# Designing a minibinder against an Hpt domain

The surface that the binder covered was a mostly helical face of an Hpt domain-containing protein from Arthrobacter agilis, with a hydrophobic patch bordered by charged side chains. The 81-residue minibinder met it with its second and third helices.

Target: MTRPEHGTRQPTLVDLGVLETLESHLDDARAAHAFVLDYIEGFAERFLRLNVALGDRDLPAAHDAALSLRSSSSMAGAPRLAAHAARLEDAITHGDLQASRQALALIGPCGLETVSELRSLYLNRVLQGSV

Starting binder: DEDEEDEEIEKYRKEIEAEMKLLERMAEEIEEKNDGKSNEDLKQLRFLLDDAQYEFDRYPDDEEVLERILARFKVAIVFIR

Computed backbone of the complex, before any changes:
């Protein structure tokens, strides 16, 4: 398993504390389970939407897609992916296409790792425990 | 059969409409604060509503899609509040 890219200040890949706090504020914790399942099953489409928007040079659409990814990642307890999405969002705002492509290149692999870890560390436990 | 399906869809539609009204009221409250942090929250809320509307328009009879929209709304309310 590869170590974090910088070794300092890099956010954790998955923060289960975020999800525990979310569950404590919901009337039914199953809403958090459903949200995370939807998040991980929807990642490929979100990533495709982001790639298409940048490829078309549709900067407003690319910004919206990056914002959506940052927000949903924060809510799902994926702070590292949220940080990459925030960098992409900033690069788009400044019109920096090279920085945008660099940030996008990190989002794909990070997203796949995030999906895998949320499935193994969160969903497998809560869905089995609910049964 | 069609009557039972229509009742489930109508139930989810009413729930989605109620949550959208709550989120719209929250957006109005955010606009009243009129600062930079409030603008960021407003952008996130507007994208949530737009994404949900788009999916709802494409899959208005899909019970699982409607349940996912509701889960997104319930989670977002916790984070924005």
């Amino acid at each position: 398993m590869t170590r974090p890219e910088h070794g300092t200040r890099q956010p954790t890949l998955v923060d289960l504390g975020v999800l525990e706090t979310l569950e404590s504020h919901l009337d039914d914790a199953r809403a958090a389970h459903a949200f995370v399942l939807d998040y991980i099953e929807g990642f490929a489409e979100r990533f495709l939407r982001l790639n298409v928007a940048l490829g078309d040079r549709d900067l407003p659409a690319a910004h919206d897609a990056a914002l959506s990814l940052r927000s949903s990642s924060s809510m799902a307890g994926a702070p590292r992916l949220a940080a990459h999405a925030a960098r992409l969002e900033d690069a788009i705002t400044h019109g920096d296409l090279q920085a945008s492509r660099q940030a996008l290149a990190l989002i794909g692999p990070c997203g796949l790792e995030t999906v895998s870890e949320l499935r193994s560390l969160y969903l497998n436990r809560v869905l089995q425990g609910s049964v | 059969d069609e009557d039972e399906e229509d009742e489930e869809i109508e139930k989810y539609r009413k729930e989605i409409e109620a949550e959208m009204k709550l989120l719209e009221r929250m957006a109005e409250e955010i606009e009243e604060k009129n600062d930079g942090k409030s603008n960021e929250d407003l952008k996130q809320l507007r994208f949530l509503l737009d994404d949900a509307q788009y999916e709802f328009d494409r899959y208005p009879d899909d019970e699982e899609v409607l349940e996912r929209i509701l889960a997104r709304f319930k989670v977002a309310i916790v984070f924005i509040r």

All structures and binding outcomes here were computed, and none was measured. Each trial made substitutions in the template, the best design up to that point, which was replaced only when a variant outperformed it.

## Helix 3 and the hydrophobic patch

Trial 1 made R68H+R72Q. Both binder arginines had formed salt bridges with target Asp38, and Arg72 also lay against target Phe35. The pair was predicted to be strongly deleterious. No reliable binding arrangement emerged, perhaps because Asp38 had lost its positively charged partners.

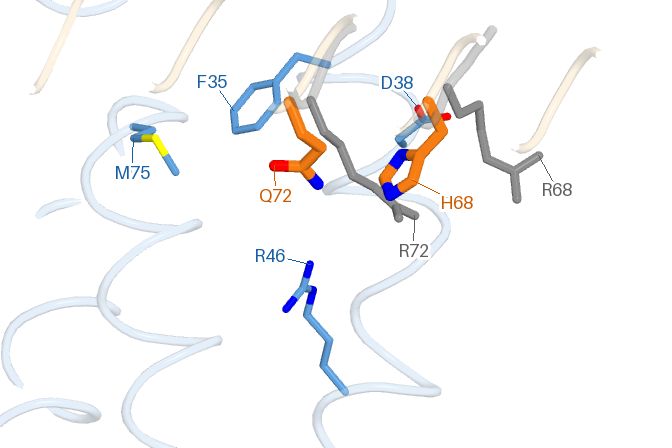
R68H and R72Q near target Phe35, Asp38 and Arg46, with old side chains gray, new ones orange and target residues blue. Dashes in these pictures mark polar contacts in a single prediction; the discussion ignores those that don't recur across predictions.

In trial 2, R72I+V75R replaced the same Arg72 along with Val75, which had nestled against target Leu22, Phe35 and Met75. Predicted binding fell sharply, and the binder could not be placed with confidence. A long, charged arginine probably suited that greasy site poorly, although Ile72 also gave up a salt bridge.

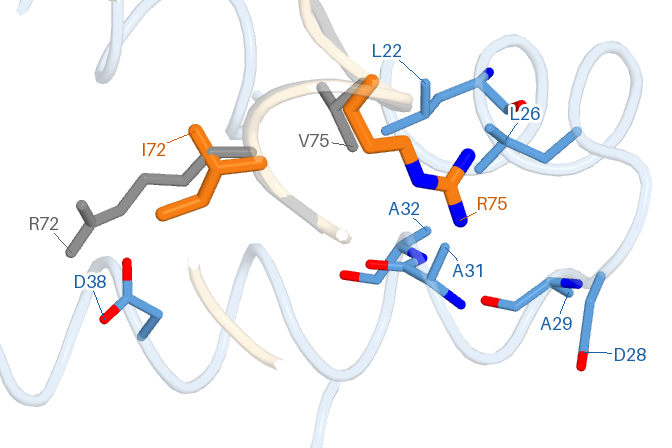
R72I and V75R, overlaid on the template's pose, near target Leu22, Leu26 and Asp38.

Trial 3 combined K43I+V75F. Binder Lys43 had only grazed target His63 and Leu67, whereas Val75 sat in the hydrophobic patch. The variant was predicted to bind far worse, and its position was uncertain. Phenylalanine may have been too bulky for the valine's place, but its effect was not separated from that of Ile43.

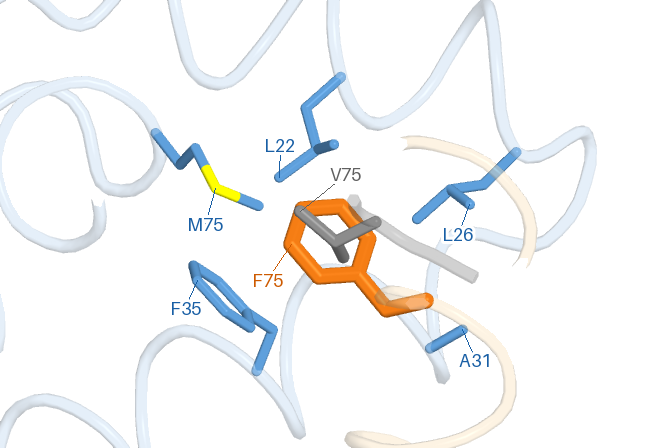
V75F among target Leu22, Phe35 and Met75.

Trial 4 introduced V78W+F79V. Val78 had touched target Leu22, His25 and Leu26, and Phe79 had touched Val18, Leu22 and Met75. Together the substitutions were predicted to diminish binding greatly. Without a dependable complex, the cause could only be inferred: tryptophan may have crowded the site while the shorter valine left a gap.

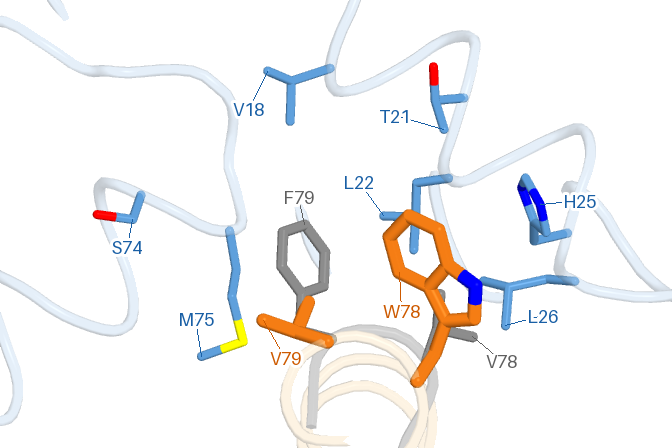
V78W and F79V beside target Val18, Leu22, His25 and Met75.

Trial 5, V75R+V78N, changed both binder valines that rested on target Leu22. It was predicted to be highly deleterious and yielded no convincing docked structure. Burying charged and polar groups against hydrocarbon costs them their water, a plausible explanation here. The starting design remained the template.

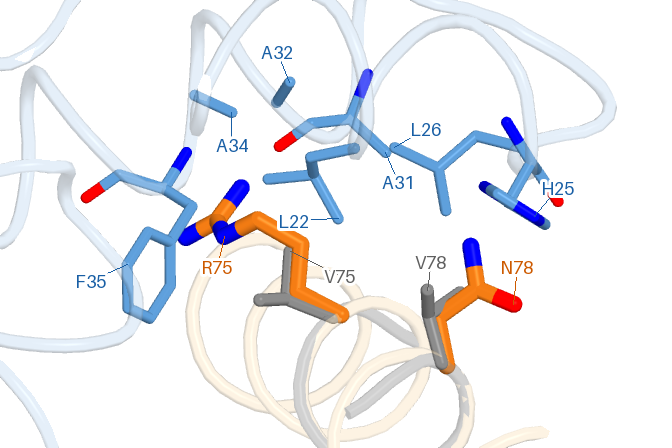
V75R and V78N, overlaid on the template's pose, near target Leu22, His25 and Phe35.

## The acidic edge

Trial 6 made E55R+R68K. Binder Glu55 had no lasting target contact, while Arg68 paired with target Asp38. This combination was predicted to boost binding greatly and became the template. Arg55 formed a salt bridge with Asp38, and Lys68 formed one with target Glu41 while leaning on Leu37 and Asp38. Binder Glu67 also met target Ala34, though Phe79 lost Val18 and Leu22. Spreading positive charge over both acids likely helped.

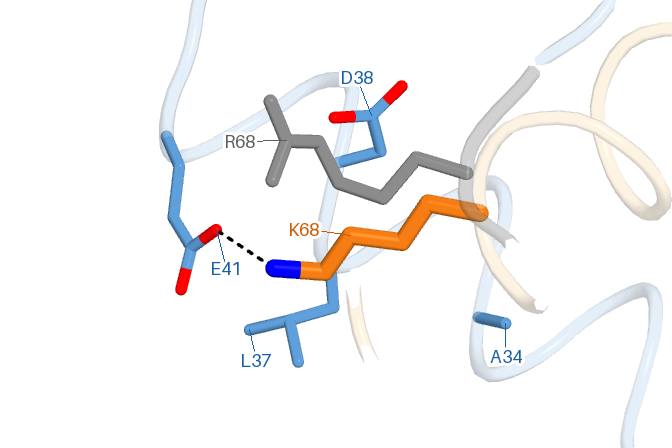
R68K beside target Leu37, Asp38 and Glu41.

## Helix 2 and its neighbors

Trial 7 tested K43R+F47L. In this template, Lys43 had a salt bridge with target Asp64, and Phe47 lay across Asp64, Leu67 and Ser68. The variant was predicted to bind better and was carried forward. Arg43 kept the bridge and also reached Leu67, while Leu47 touched only Asp64; binder Arg72 lost its bridge to Asp38. The smaller leucine may have made room for arginine, but neither substitution was tested alone.

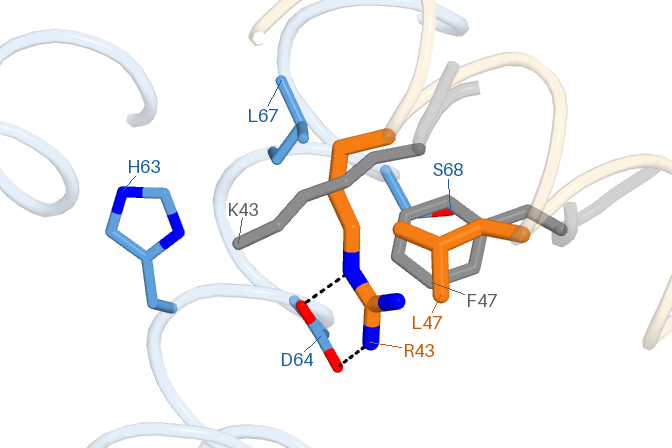
K43R and F47L near target His63, Asp64, Leu67 and Ser68.

In trial 8, Q44F+R72Q altered Gln44, which rested on target Ser71, and Arg72, which touched target Phe35 but sat near the similarly charged Arg46. The result was predicted to be neutral. Phe44 added contact with target Met75, while Gln72 only brushed Phe35. With Arg55 serving Asp38, the charge at 72 may have become dispensable.

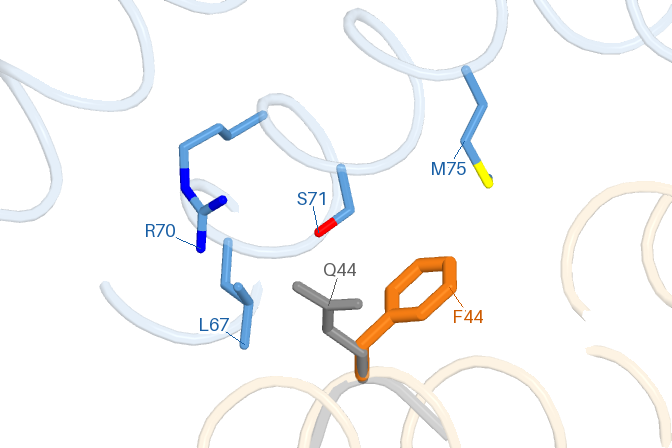
Q44F near target Leu67, Ser71 and Met75.

## Away from the contact surface

Trial 9, L23A+L42A, shortened two binder leucines that had no persistent target contact. It was predicted to be beneficial and supplied the next template. Neither alanine reached the target, yet Arg72 regained its bridge to target Asp38, Ala76 met target Met75, and Phe79 returned to target Leu22. The binder's helices may have settled differently, though direct contacts did not explain the gain.

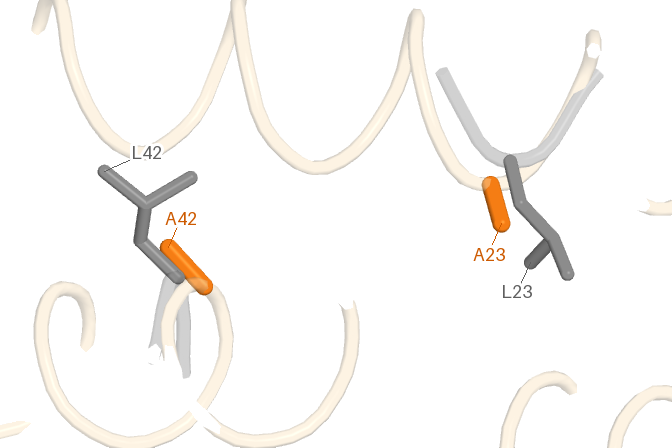
L23A and L42A, with no target residue close enough to draw.

Trial 10 made E8K+I9V in helix 1, where neither residue had engaged the target. Predicted binding was essentially unchanged. The new side chains also stayed clear, presumably leaving the charge reversal too remote to matter.

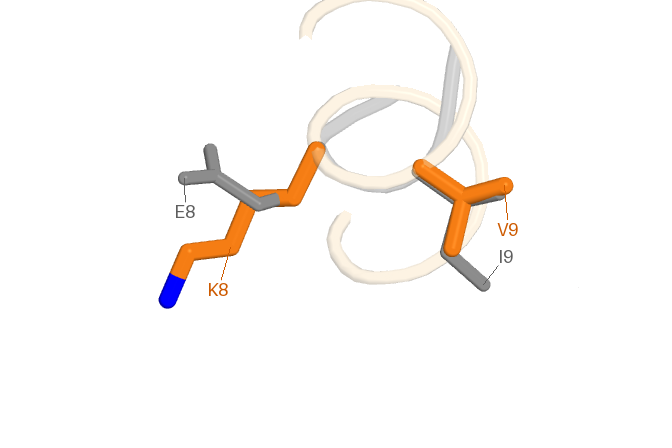
E8K and I9V, with no target residue in range.

## Across the helical face

Trial 11 introduced L47F+R55L. Leu47 had touched target Asp64, and Arg55 had paired with target Asp38. The variant was predicted to bind much worse. Phe47 recovered target Leu67, but Leu55 made no steady contact, and binder Lys68 lost Leu37 and Glu41. New contacts with target Ala31, Leu26 and Ser74 did not compensate. Since earlier templates had accommodated Phe47, the lost salt bridges were the likelier cause.

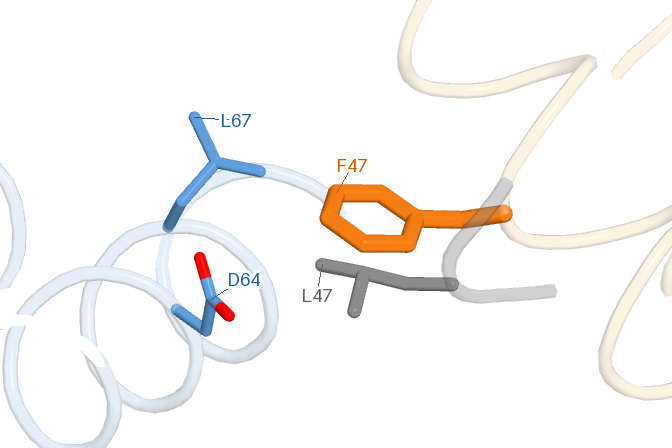
L47F beside target Asp64 and Leu67.

For trial 12, I9V+I80L changed two binder isoleucines without stable target contacts. These conservative substitutions were predicted to be neutral. Neither new residue engaged the target, and an added contact between binder Val78 and target Leu26 brought no evident benefit.

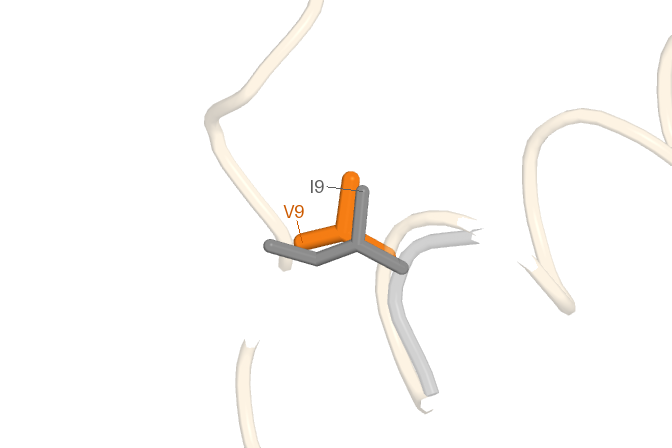
I9V, with no target residue nearby to show.

Trial 13 made A71W+R72W. Ala71 had fitted against target Ala31, Ala34 and Phe35, while Arg72 touched Phe35 and bridged to Asp38. The pair was predicted to diminish binding severely. Trp72 spread over target Phe35, Asp38, Tyr39, Ser72 and Met75 and hydrogen-bonded to Asp38, but Trp71 retained only Ala31. Binder Glu67, Lys68 and Ala76 each lost a packing contact, suggesting that the large rings displaced helix 3.

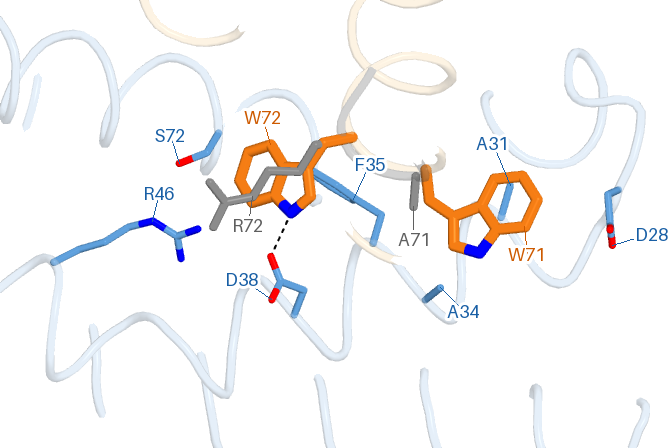
A71W and R72W near target Ala31, Ala34, Phe35 and Asp38.

## The rim of the interface

Trial 14 combined E19Y+Q44A. Glu19 had no regular target partner, and Gln44 lay against target Ser71. Binding was predicted to stay about the same. Tyr19 remained out of contact, and Ala44 merely skimmed target Leu67 and Ser71, so the glutamine probably contributed little.

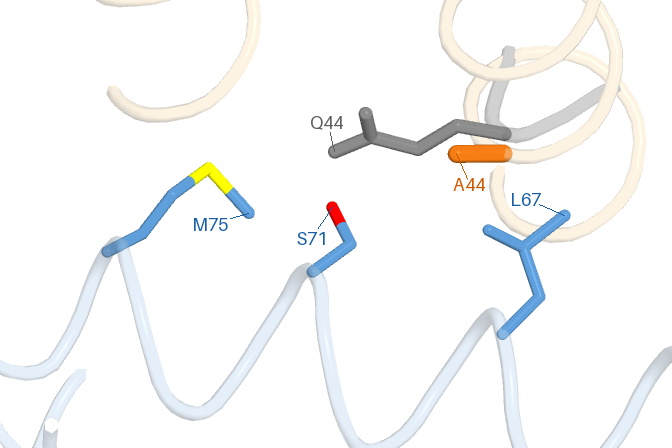
Q44A near target Leu67, Ser71 and Met75.

Trial 15, E40A+Q44A, trimmed that glutamine together with Glu40, which had formed a salt bridge with target Arg70 close to target Glu89. This was predicted to be neutral. Both alanines barely reached the target, and binder Phe79 traded Leu22 for Ser74. Relief from repulsion by Glu89 may have offset the lost bridge.

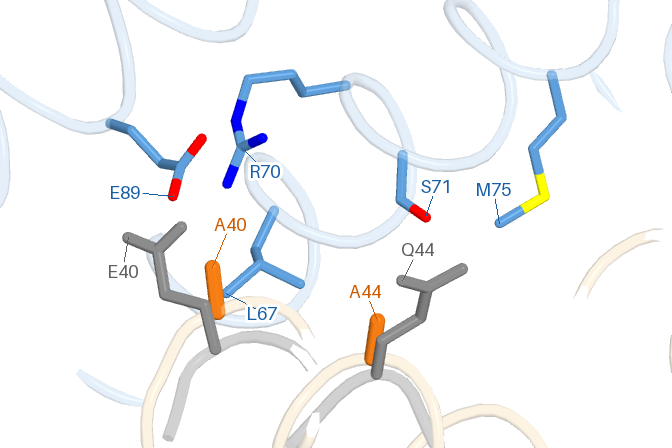
E40A and Q44A near target Arg70, Ser71 and Glu89.

In trial 16, R72N+F79E replaced Arg72, the partner of target Phe35 and Asp38, and Phe79, which covered target Leu22 and Met75. The variant was predicted to bind about as well as the template. Asn72 hydrogen-bonded to Asp38, while Glu79 kept the phenylalanine's contacts and hydrogen-bonded to target His25. These bonds may have balanced packing lost by binder Ala76 and Val78.

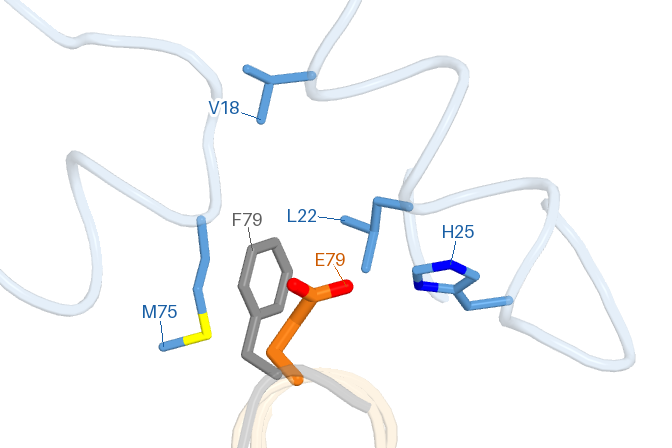
F79E beside target Leu22, His25 and Met75.

Trial 17 made M26L+I80L at binder positions with no sustained target contact. No appreciable change in binding was predicted. Both leucines stayed off the target, while binder Arg72 lost its bridge to Asp38 and Ala76 lost target Met75, suggesting that neither interaction was essential.

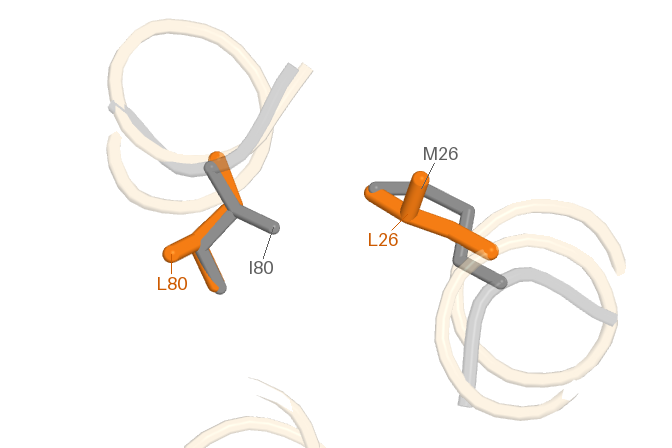
M26L and I80L, with no target residue near enough to draw.

## What the target favored

The best design came from trial 9 and carried L23A+L42A+K43R+F47L+E55R+R68K. It was predicted to bind far better than the starting binder, with a confidently modelled interface.

Final binder: DEDEEDEEIEKYRKEIEAEMKLAERMAEEIEEKNDGKSNEDARQLRLLLDDAQYRFDRYPDDEEVLEKILARFKVAIVFIR

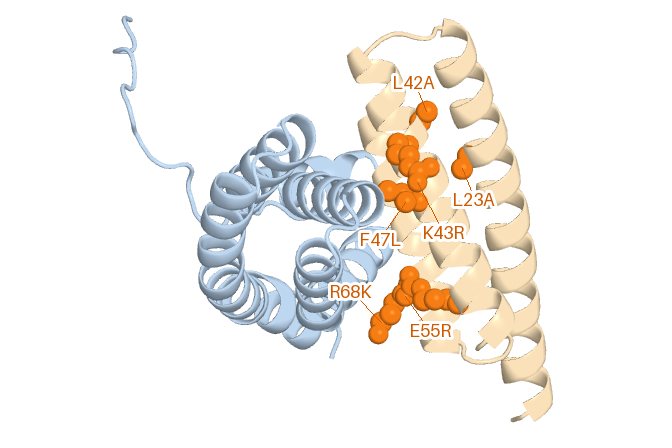
The final complex, with the target pale blue, the binder pale orange and side chains differing from the start as orange spheres.

The predictions favored compact, nonpolar side chains on helix 3: Ala71 against target Ala31, Ala34 and Phe35, Val75 against Leu22, Phe35 and Met75, and Val78 against Leu22 and His25. Around them, they favored positive charge facing the target's acids, with Arg55 at Asp38, Lys68 at Glu41 and Arg43 at Asp64, the last alongside Leu47.

Binder positions 40 and 44 appeared permissive. In later templates, position 72 accepted glutamine or asparagine, and position 79 accepted glutamate when paired with Asn72. The predictions disfavored variants with bulky aromatics at 71, 75 or 78, arginine at 75 or asparagine at 78, and those that stripped positive partners from the acidic edge. Because substitutions came in pairs, each of these preferences remained an inference.